Mutating a minibinder against a transposase IS200-like protein

The surface covered by the binder was a patch of β-strand flanked by helices and loops, with hydrophobic side chains lying among polar and charged ones. It belonged to a transposase IS200-like domain-containing protein from a Blastocatellia bacterium. Every structure described here, and every gain, loss or lack of change in binding, was computed rather than measured.

Target sequence: MKGDYITFQDRGQPVGYLITFRSYGTWLHGDMRGSVDRNHRRYGTPLLPTSPQREARNCGLLKQSPVLLNSRQRAAVEFSIRETCHIREWSLWTLNIRTNHVHVVISSTSKPEAVLSALKANATRSMRDAGCWDNNLTPWAHGGSKRYLWTEEELASAIAYVQCDQGMPLS

Starting binder, a 69-residue, three-helix design: MSERLQRILESLGEGAEEPFQRFLKRLKKKDDDDDDDDDDEYKLAFYERILKIRLRLMKKFIEIFSKKQ

The two are predicted to dock like this:
Amino acid sequence: MKGDYITFQDRGQPVGYLITFRSYGTWLHGDMRGSVDRNHRRYGTPLLPTSPQREARNCGLLKQSPVLLNSRQRAAVEFSIRETCHIREWSLWTLNIRTNHVHVVISSTSKPEAVLSALKANATRSMRDAGCWDNNLTPWAHGGSKRYLWTEEELASAIAYVQCDQGMPLS
Amino acid sequence: MSERLQRILESLGEGAEEPFQRFLKRLKKKDDDDDDDDDDEYKLAFYERILKIRLRLMKKFIEIFSKKQ
Repeated sequence: MKGDYITFQDRGQPVGYLITFRSYGTWLHGDMRGSVDRNHRRYGTPLLPTSPQREARNCGLLKQSPVLLNSRQRAAVEFSIRETCHIREWSLWTLNIRTNHVHVVISSTSKPEAVLSALKANATRSMRDAGCWDNNLTPWAHGGSKRYLWTEEELASAIAYVQCDQGMPLS
Repeated sequence: MSERLQRILESLGEGAEEPFQRFLKRLKKKDDDDDDDDDDEYKLAFYERILKIRLRLMKKFIEIFSKKQ
């Protein structure tokens, strides 16, 4: 076996990541992972009321209204992701930016937490620089999804998922 | 050729080779007092793996889409 294969497997280095992050407040409609109350066991019980975002804001759980990205904001986010991958020398396979979430398929030797964190922070900065995010709160929900892609087949499936199953890129 | 296949192939071509070329250019300009030689060797091996995967993925998506009518 070639030493390069052994080195990557021994270090737990995936071939890529499927990174997903969501706009603030958009998980409150009964998303299977819940929302701002994720650490409470209450999410194993009946679903929240019909307007959980408004109720959460009225109770002080949300610090701003739910965020849906408009066309200018989505363009700034795309620019930021491409710029981040360029500067960091990460391989960008594909991306898809929706009104309430972002999917990115990336290969990097950096840990996926660092990738997610950089993408979110730089996207916020890009929107502020473009004049389409005017407040000092984050537009993003806490955290995000970091799916390890261990095989070429998993990488291909992730690319197909982002390009085919999420709909055409928004203009 | 379908519009989806074309976008996939453009992403695969654009996204994998440019980072490698920039890394290689930076490595050539690196002077001997940089202590990250093991990390650079690891990254180089990783980029080589990614470029090989890119070629196989391009063939795979072309094959998948060529079997559709």

Each step mutated the binder and compared the result with the parent sequence, the best design up to that point.

1. K43V, in the third helix, was strongly disfavored by the calculation. The lysine had only grazed target T109, yet the variant could not be placed reliably on the target. The contacts did not explain so large a loss, though valine's poor fit to helices may have contributed.

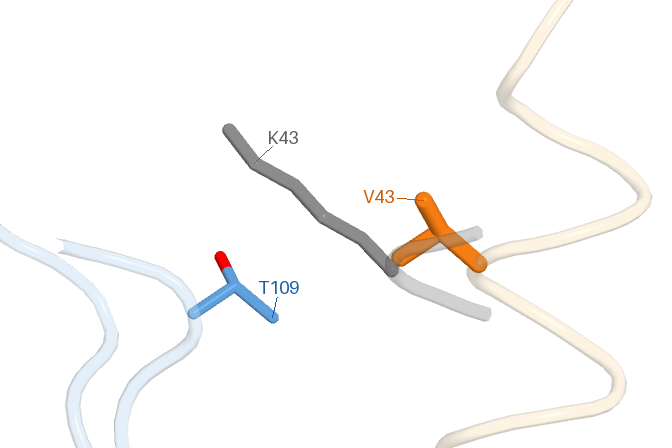
K43V near target T109, overlaid on the parent's pose, with the old side chain gray, the new one orange and target residues blue. Throughout, dashed lines are the polar contacts of just the one model drawn; the description keeps to bonds found in a majority of the models.

2. With S11N, A16E, R22N and Y42K, predicted affinity fell. In the first helix, N11 traded a hydrogen bond to the target's W93 backbone for bonds to R82 and T94, while loop residue E16 found no lasting partner. In the second helix, N22 lost the arginine's bonds to target H86. K42 gave up the tyrosine's whole site around target F8, R11, Q13 and T109, a plausible but unisolated cause.

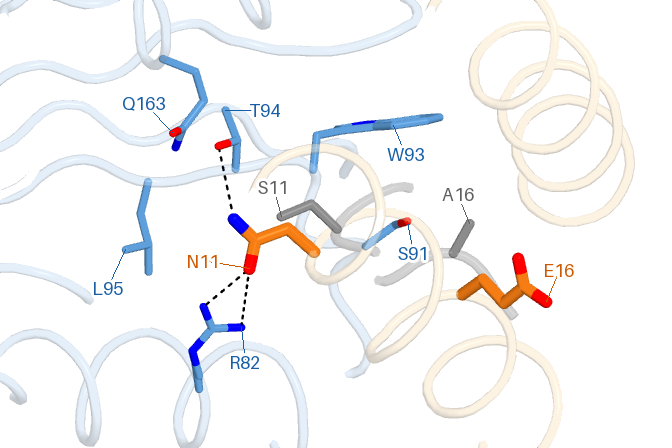
S11N and A16E with target R82, S91, W93 and T94.

3. L12K was predicted to impair binding severely. This first-helix leucine had rested against target W93, and the variant had no dependable bound position. A charged amine was probably a poor substitute for hydrocarbon beside the tryptophan ring.

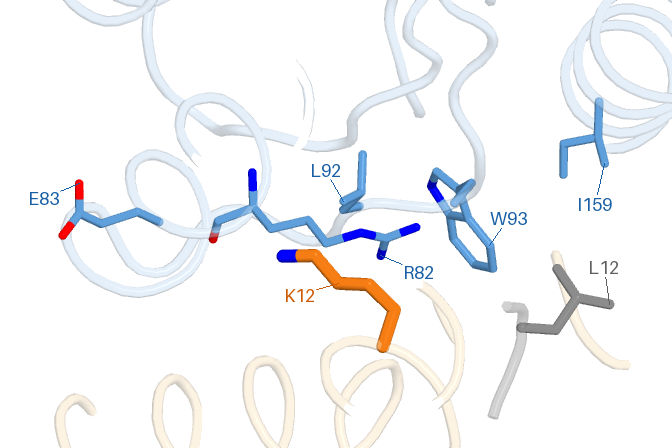
L12K near target L92, W93 and I159, overlaid on the parent's pose.

4. Computed binding went down sharply with I8F, A16L, I50N and I53Y. Binder I8 had touched target Q163, A16 had brushed S91 and W93, I50 had covered W93 and S107, and I53 had met V15 and E152. No trustworthy complex emerged. Larger side chains may have crowded the interface, while asparagine removed a nonpolar contact.

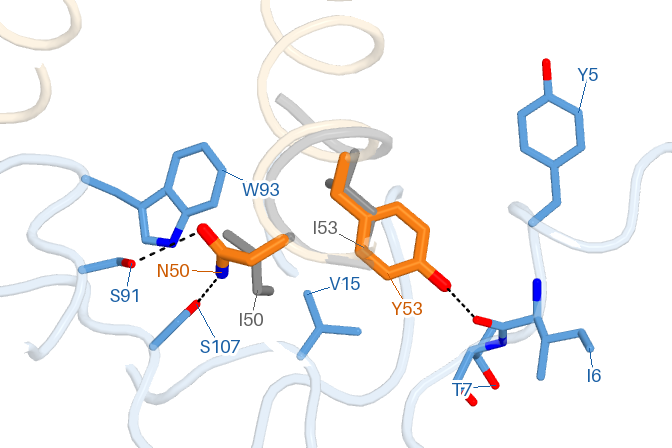
I53Y and I50N with target V15, W93 and S107.

5. R22N, R26Y, D37S and K52E together were expected to hurt badly. The binding arrangement became uncertain without the arginines, which had supplied hydrogen bonds to target H86 and a salt bridge to E89. Binder D37 had no regular partner. Reversing the charge of binder K52, which lay near target K2, might have relieved repulsion, but any benefit was hidden.

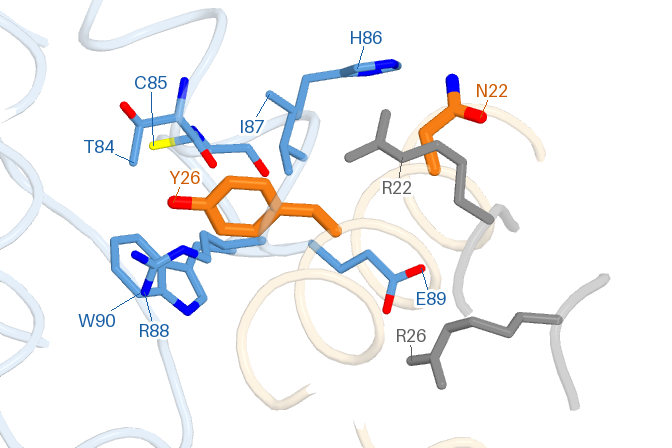
R26Y and R22N near target H86 and E89, overlaid on the parent's pose.

6. Predicted affinity dropped steeply for E3Q, A45L, R54Q and R56A, and the model settled on no clear complex. Binder E3 and A45 had been marginal, skimming target M168 and target D4 and F8, respectively. The third-helix arginines seemed the likelier losses, since R54 had lain against target W93 and R56 had paired with the negative charge of E152.

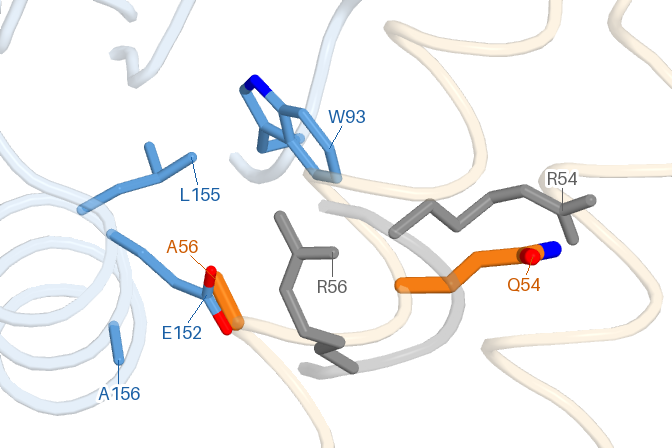
R56A and R54Q near target W93 and E152, overlaid on the parent's pose.

7. The calculation heavily disfavored A16V, Y42M, Y47T and I53D. Besides altering the lightly engaged A16, these removed the Y42 ring from its site by target F8 and the Y47 hydrogen bond to the target's E89 backbone. No credible placement remained. Aspartate at 53 would also have put a negative charge near target E152, which may have repelled it.

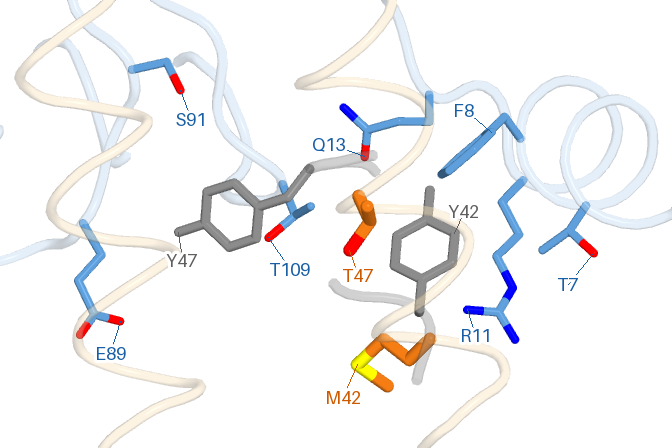
Y42M and Y47T near target F8, Q13, E89 and T109, overlaid on the parent's pose.

8. F46I, K52Y, L57I and F61Y sent computed binding far down, leaving the docking unresolved. Binder F46 had fitted among target F8, Q13 and S107 to T109, L57 between W93 and the helix bearing L155 and A156, and F61 against A156, I159 and A160. K52 had only been near a like charge. The largely hydrophobic replacements suggested that shape mattered as well as greasiness.

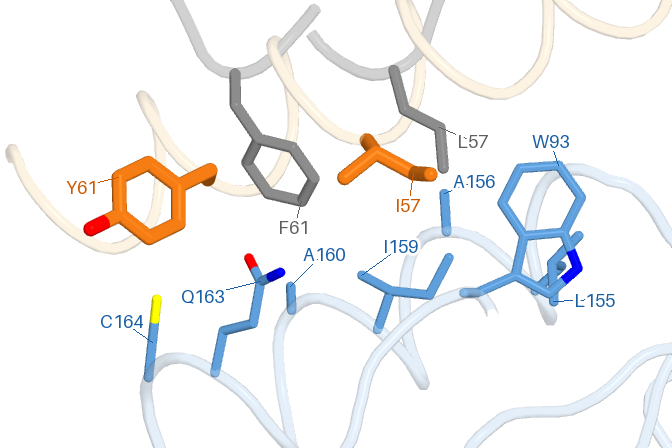
L57I and F61Y with target W93, L155, A156 and I159.

9. F46Y, Y47D, E48D and L57R were predicted to impair binding greatly, and gave no convincing bound structure. Binder E48 had been free of the target, but F46 gained a hydroxyl in a closely surrounded site and Y47 lost its reach toward the target's E89 backbone. Arginine at 57 brought charge toward target W93 and L155, perhaps at a high cost in shedding water.

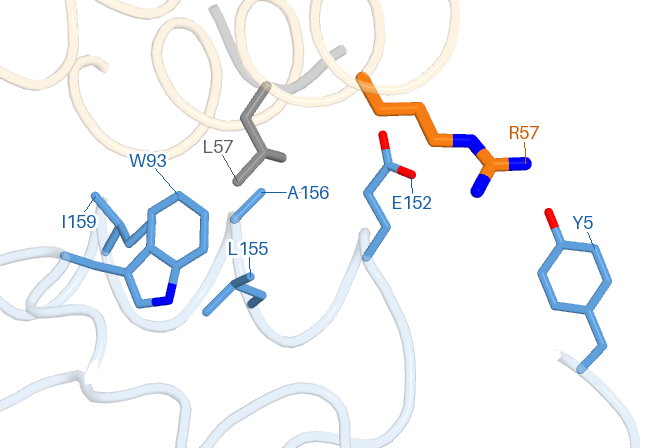
L57R near target W93, E152, L155 and A156, overlaid on the parent's pose.

10. With R4I, G15W, P19Y and I53V, predicted affinity plunged. Binder R4 had hydrogen-bonded to the backbone of target Q163 and C164, G15 had paired backbone to backbone with L92, and P19 had sat against E89 and W90. The variant's position was indeterminate. Large rings may have disrupted the turn into the second helix, while valine at 53 shortened the reach toward target V15.

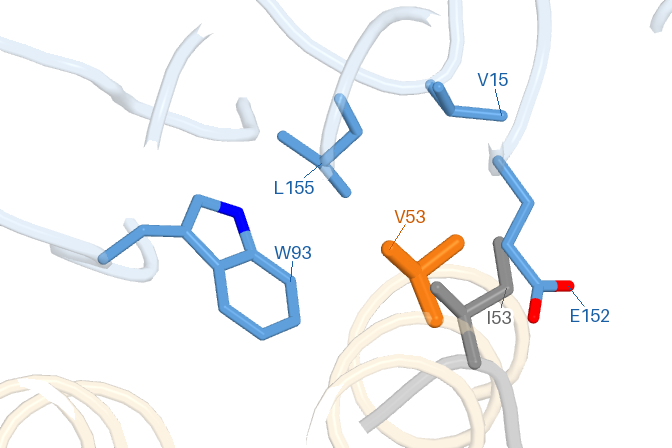
I53V near target V15, W93 and E152, overlaid on the parent's pose.

11. F23I, in the second helix, was favored by the calculation and joined the parent sequence. Both side chains only skimmed target E89, so the gain was probably indirect, perhaps through altered packing between the binder's helices. Binder Y47 gained contact with target S91 and a hydrogen bond to the S107 backbone, and I50 reached V15. Meanwhile, binder G15 lost its bond to target L92, and F61 left I159 and A160.

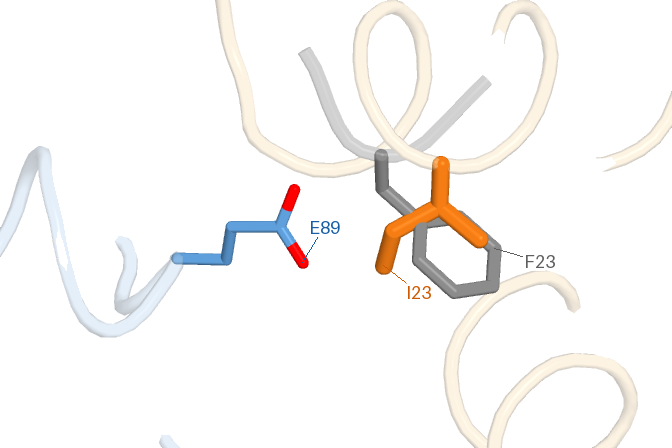
F23I beside target E89.

12. P19L was expected to hurt a great deal. The proline, at the start of the second helix, had nestled against target E89, W90 and S91, and the leucine variant could not be docked with any certainty. Proline's compact, rigid ring probably both fitted this spot and shaped the turn.

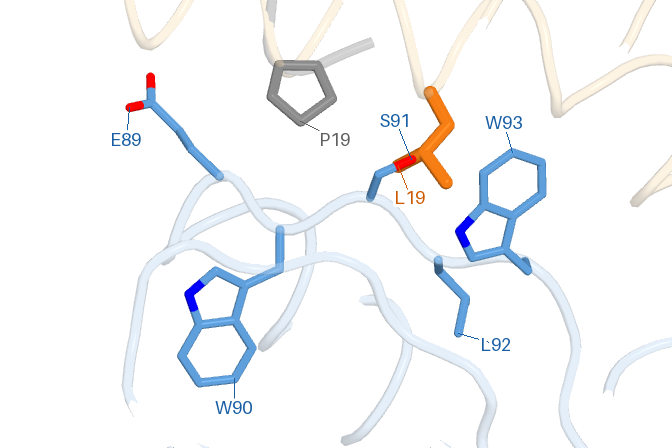
P19L near target E89, W90 and S91, overlaid on the parent's pose.

13. R22N on its own left predicted affinity about the same and was not kept. The arginine's hydrogen bonds to target H86 disappeared, and asparagine merely brushed E89. Those bonds apparently added little in this parent, hinting that other mutations drove the losses in steps 2 and 5.

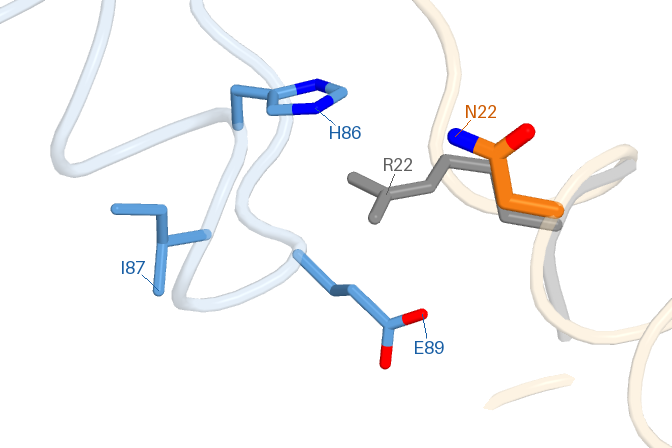
R22N with target H86, I87 and E89.

14. Computed binding went down drastically with R54S. In this parent, the arginine had lain along target W93 while hydrogen-bonding to S91 and the L92 backbone. Serine was presumably too short for either role, and no reliable complex formed in the model. The loss of this arginine might also have contributed to step 6.

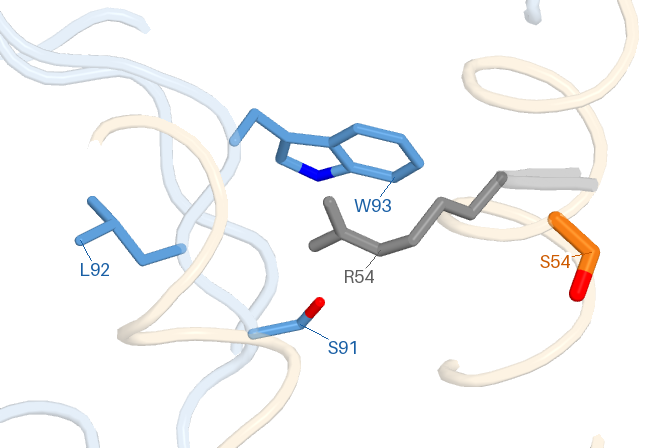
R54S near target S91, L92 and W93, overlaid on the parent's pose.

15. I50L was essentially neutral in the calculation, so the parent stayed. Leucine kept contact with target W93 and S107 but lost V15. Elsewhere, binder F61 regained target I159, while Y47 lost its bond to the S107 backbone. The site seemed to accept either aliphatic shape.

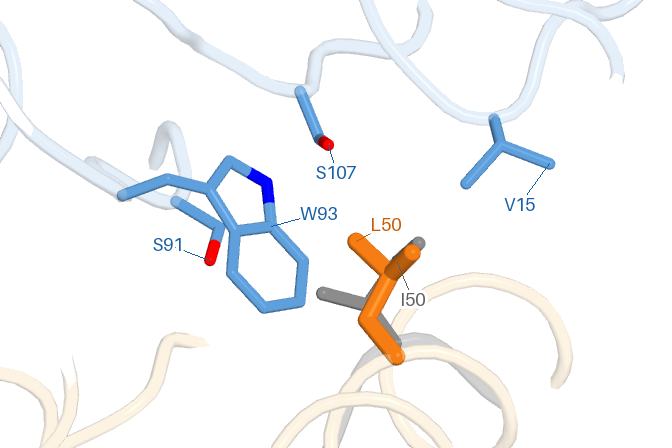
I50L with target V15, W93 and S107.

16. Predicted affinity rose with R4A, S11D, Y47F and S66E, and all four were carried forward. Where serine had simply touched target T94, binder D11 added a hydrogen bond to it and a salt bridge to R82. Binder A4 fitted against target Q163 as well as C164. F47 gave up the tyrosine's backbone hydrogen bonds but lay against target S91 and S107, and E66 stayed clear of the interface. The new charge pair was an appealing explanation, though it was never tested alone.

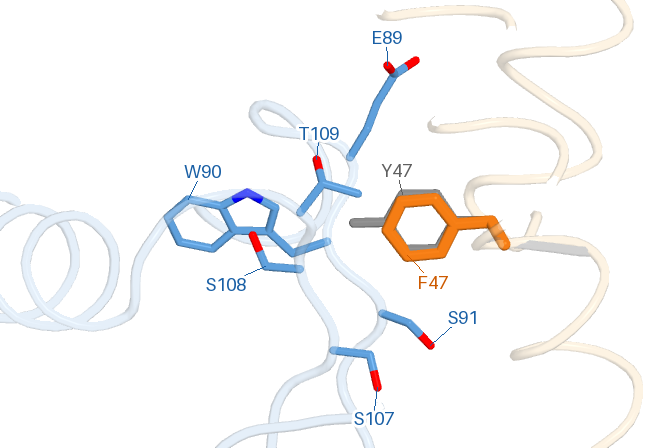
Y47F with target E89, W90, S91 and S107.

17. E18S, R22G, F46N and I53L were predicted to impair binding, and the parent was retained. The binder shifted on the target. Its residue 18 switched hydrogen-bonding partners from target S91 to H86, G22 lost H86, and L53 kept W93 and E152. Binder N46 held none of the phenylalanine's contacts around target F8, V15 and S107, so the missing ring was a likely contributor.

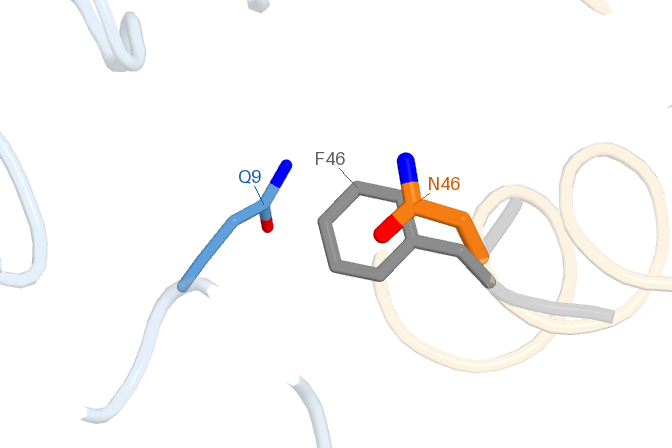
F46N near target Q9, with the parent binder overlaid on the variant's pose.

The best design came from step 16 and carried R4A, S11D, F23I, Y47F and S66E. Its predicted binding was far better than that of the start, with a confidently modelled interface.

Final sequence: MSEALQRILEDLGEGAEEPFQRILKRLKKKDDDDDDDDDDEYKLAFFERILKIRLRLMKKFIEIFEKKQ

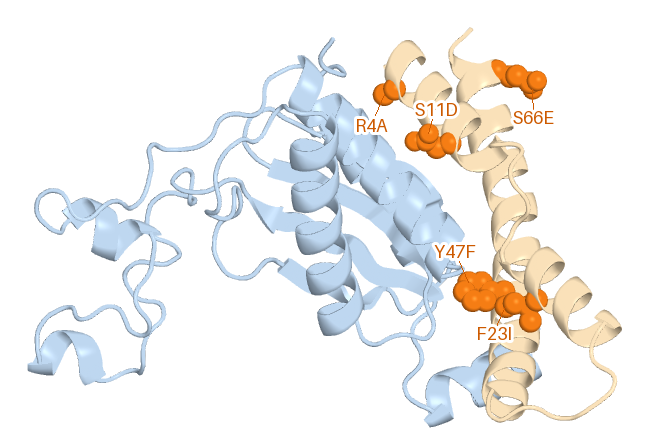
The final complex, with the target pale blue, the binder pale orange and side chains that differ from the start as orange spheres.

The predictions favored a binder that covered target W93 with nonpolar side chains, using L12, I50, I53 and L57, with leucine also acceptable at 50. Binder R54 added length and hydrogen bonds beside that ring, and P19 suited the spot against target E89 to S91. Aromatic residues at binder 42 and 46 filled the site around target F8, Q13 and T109, although they were only ever mutated alongside other positions.

Around this core, the best design matched the target's charges, pairing binder D11 and E14 with target R82, R26 with E89, and R56 with E152. The calculation preferred isoleucine to phenylalanine at binder 23, and needed neither arginine at 22 nor a hydroxyl at 47. It argued against lysine at 12, valine at 43, leucine at 19 and serine at 54 and, less directly, against polar or charged replacements in the hydrophobic face of the third helix.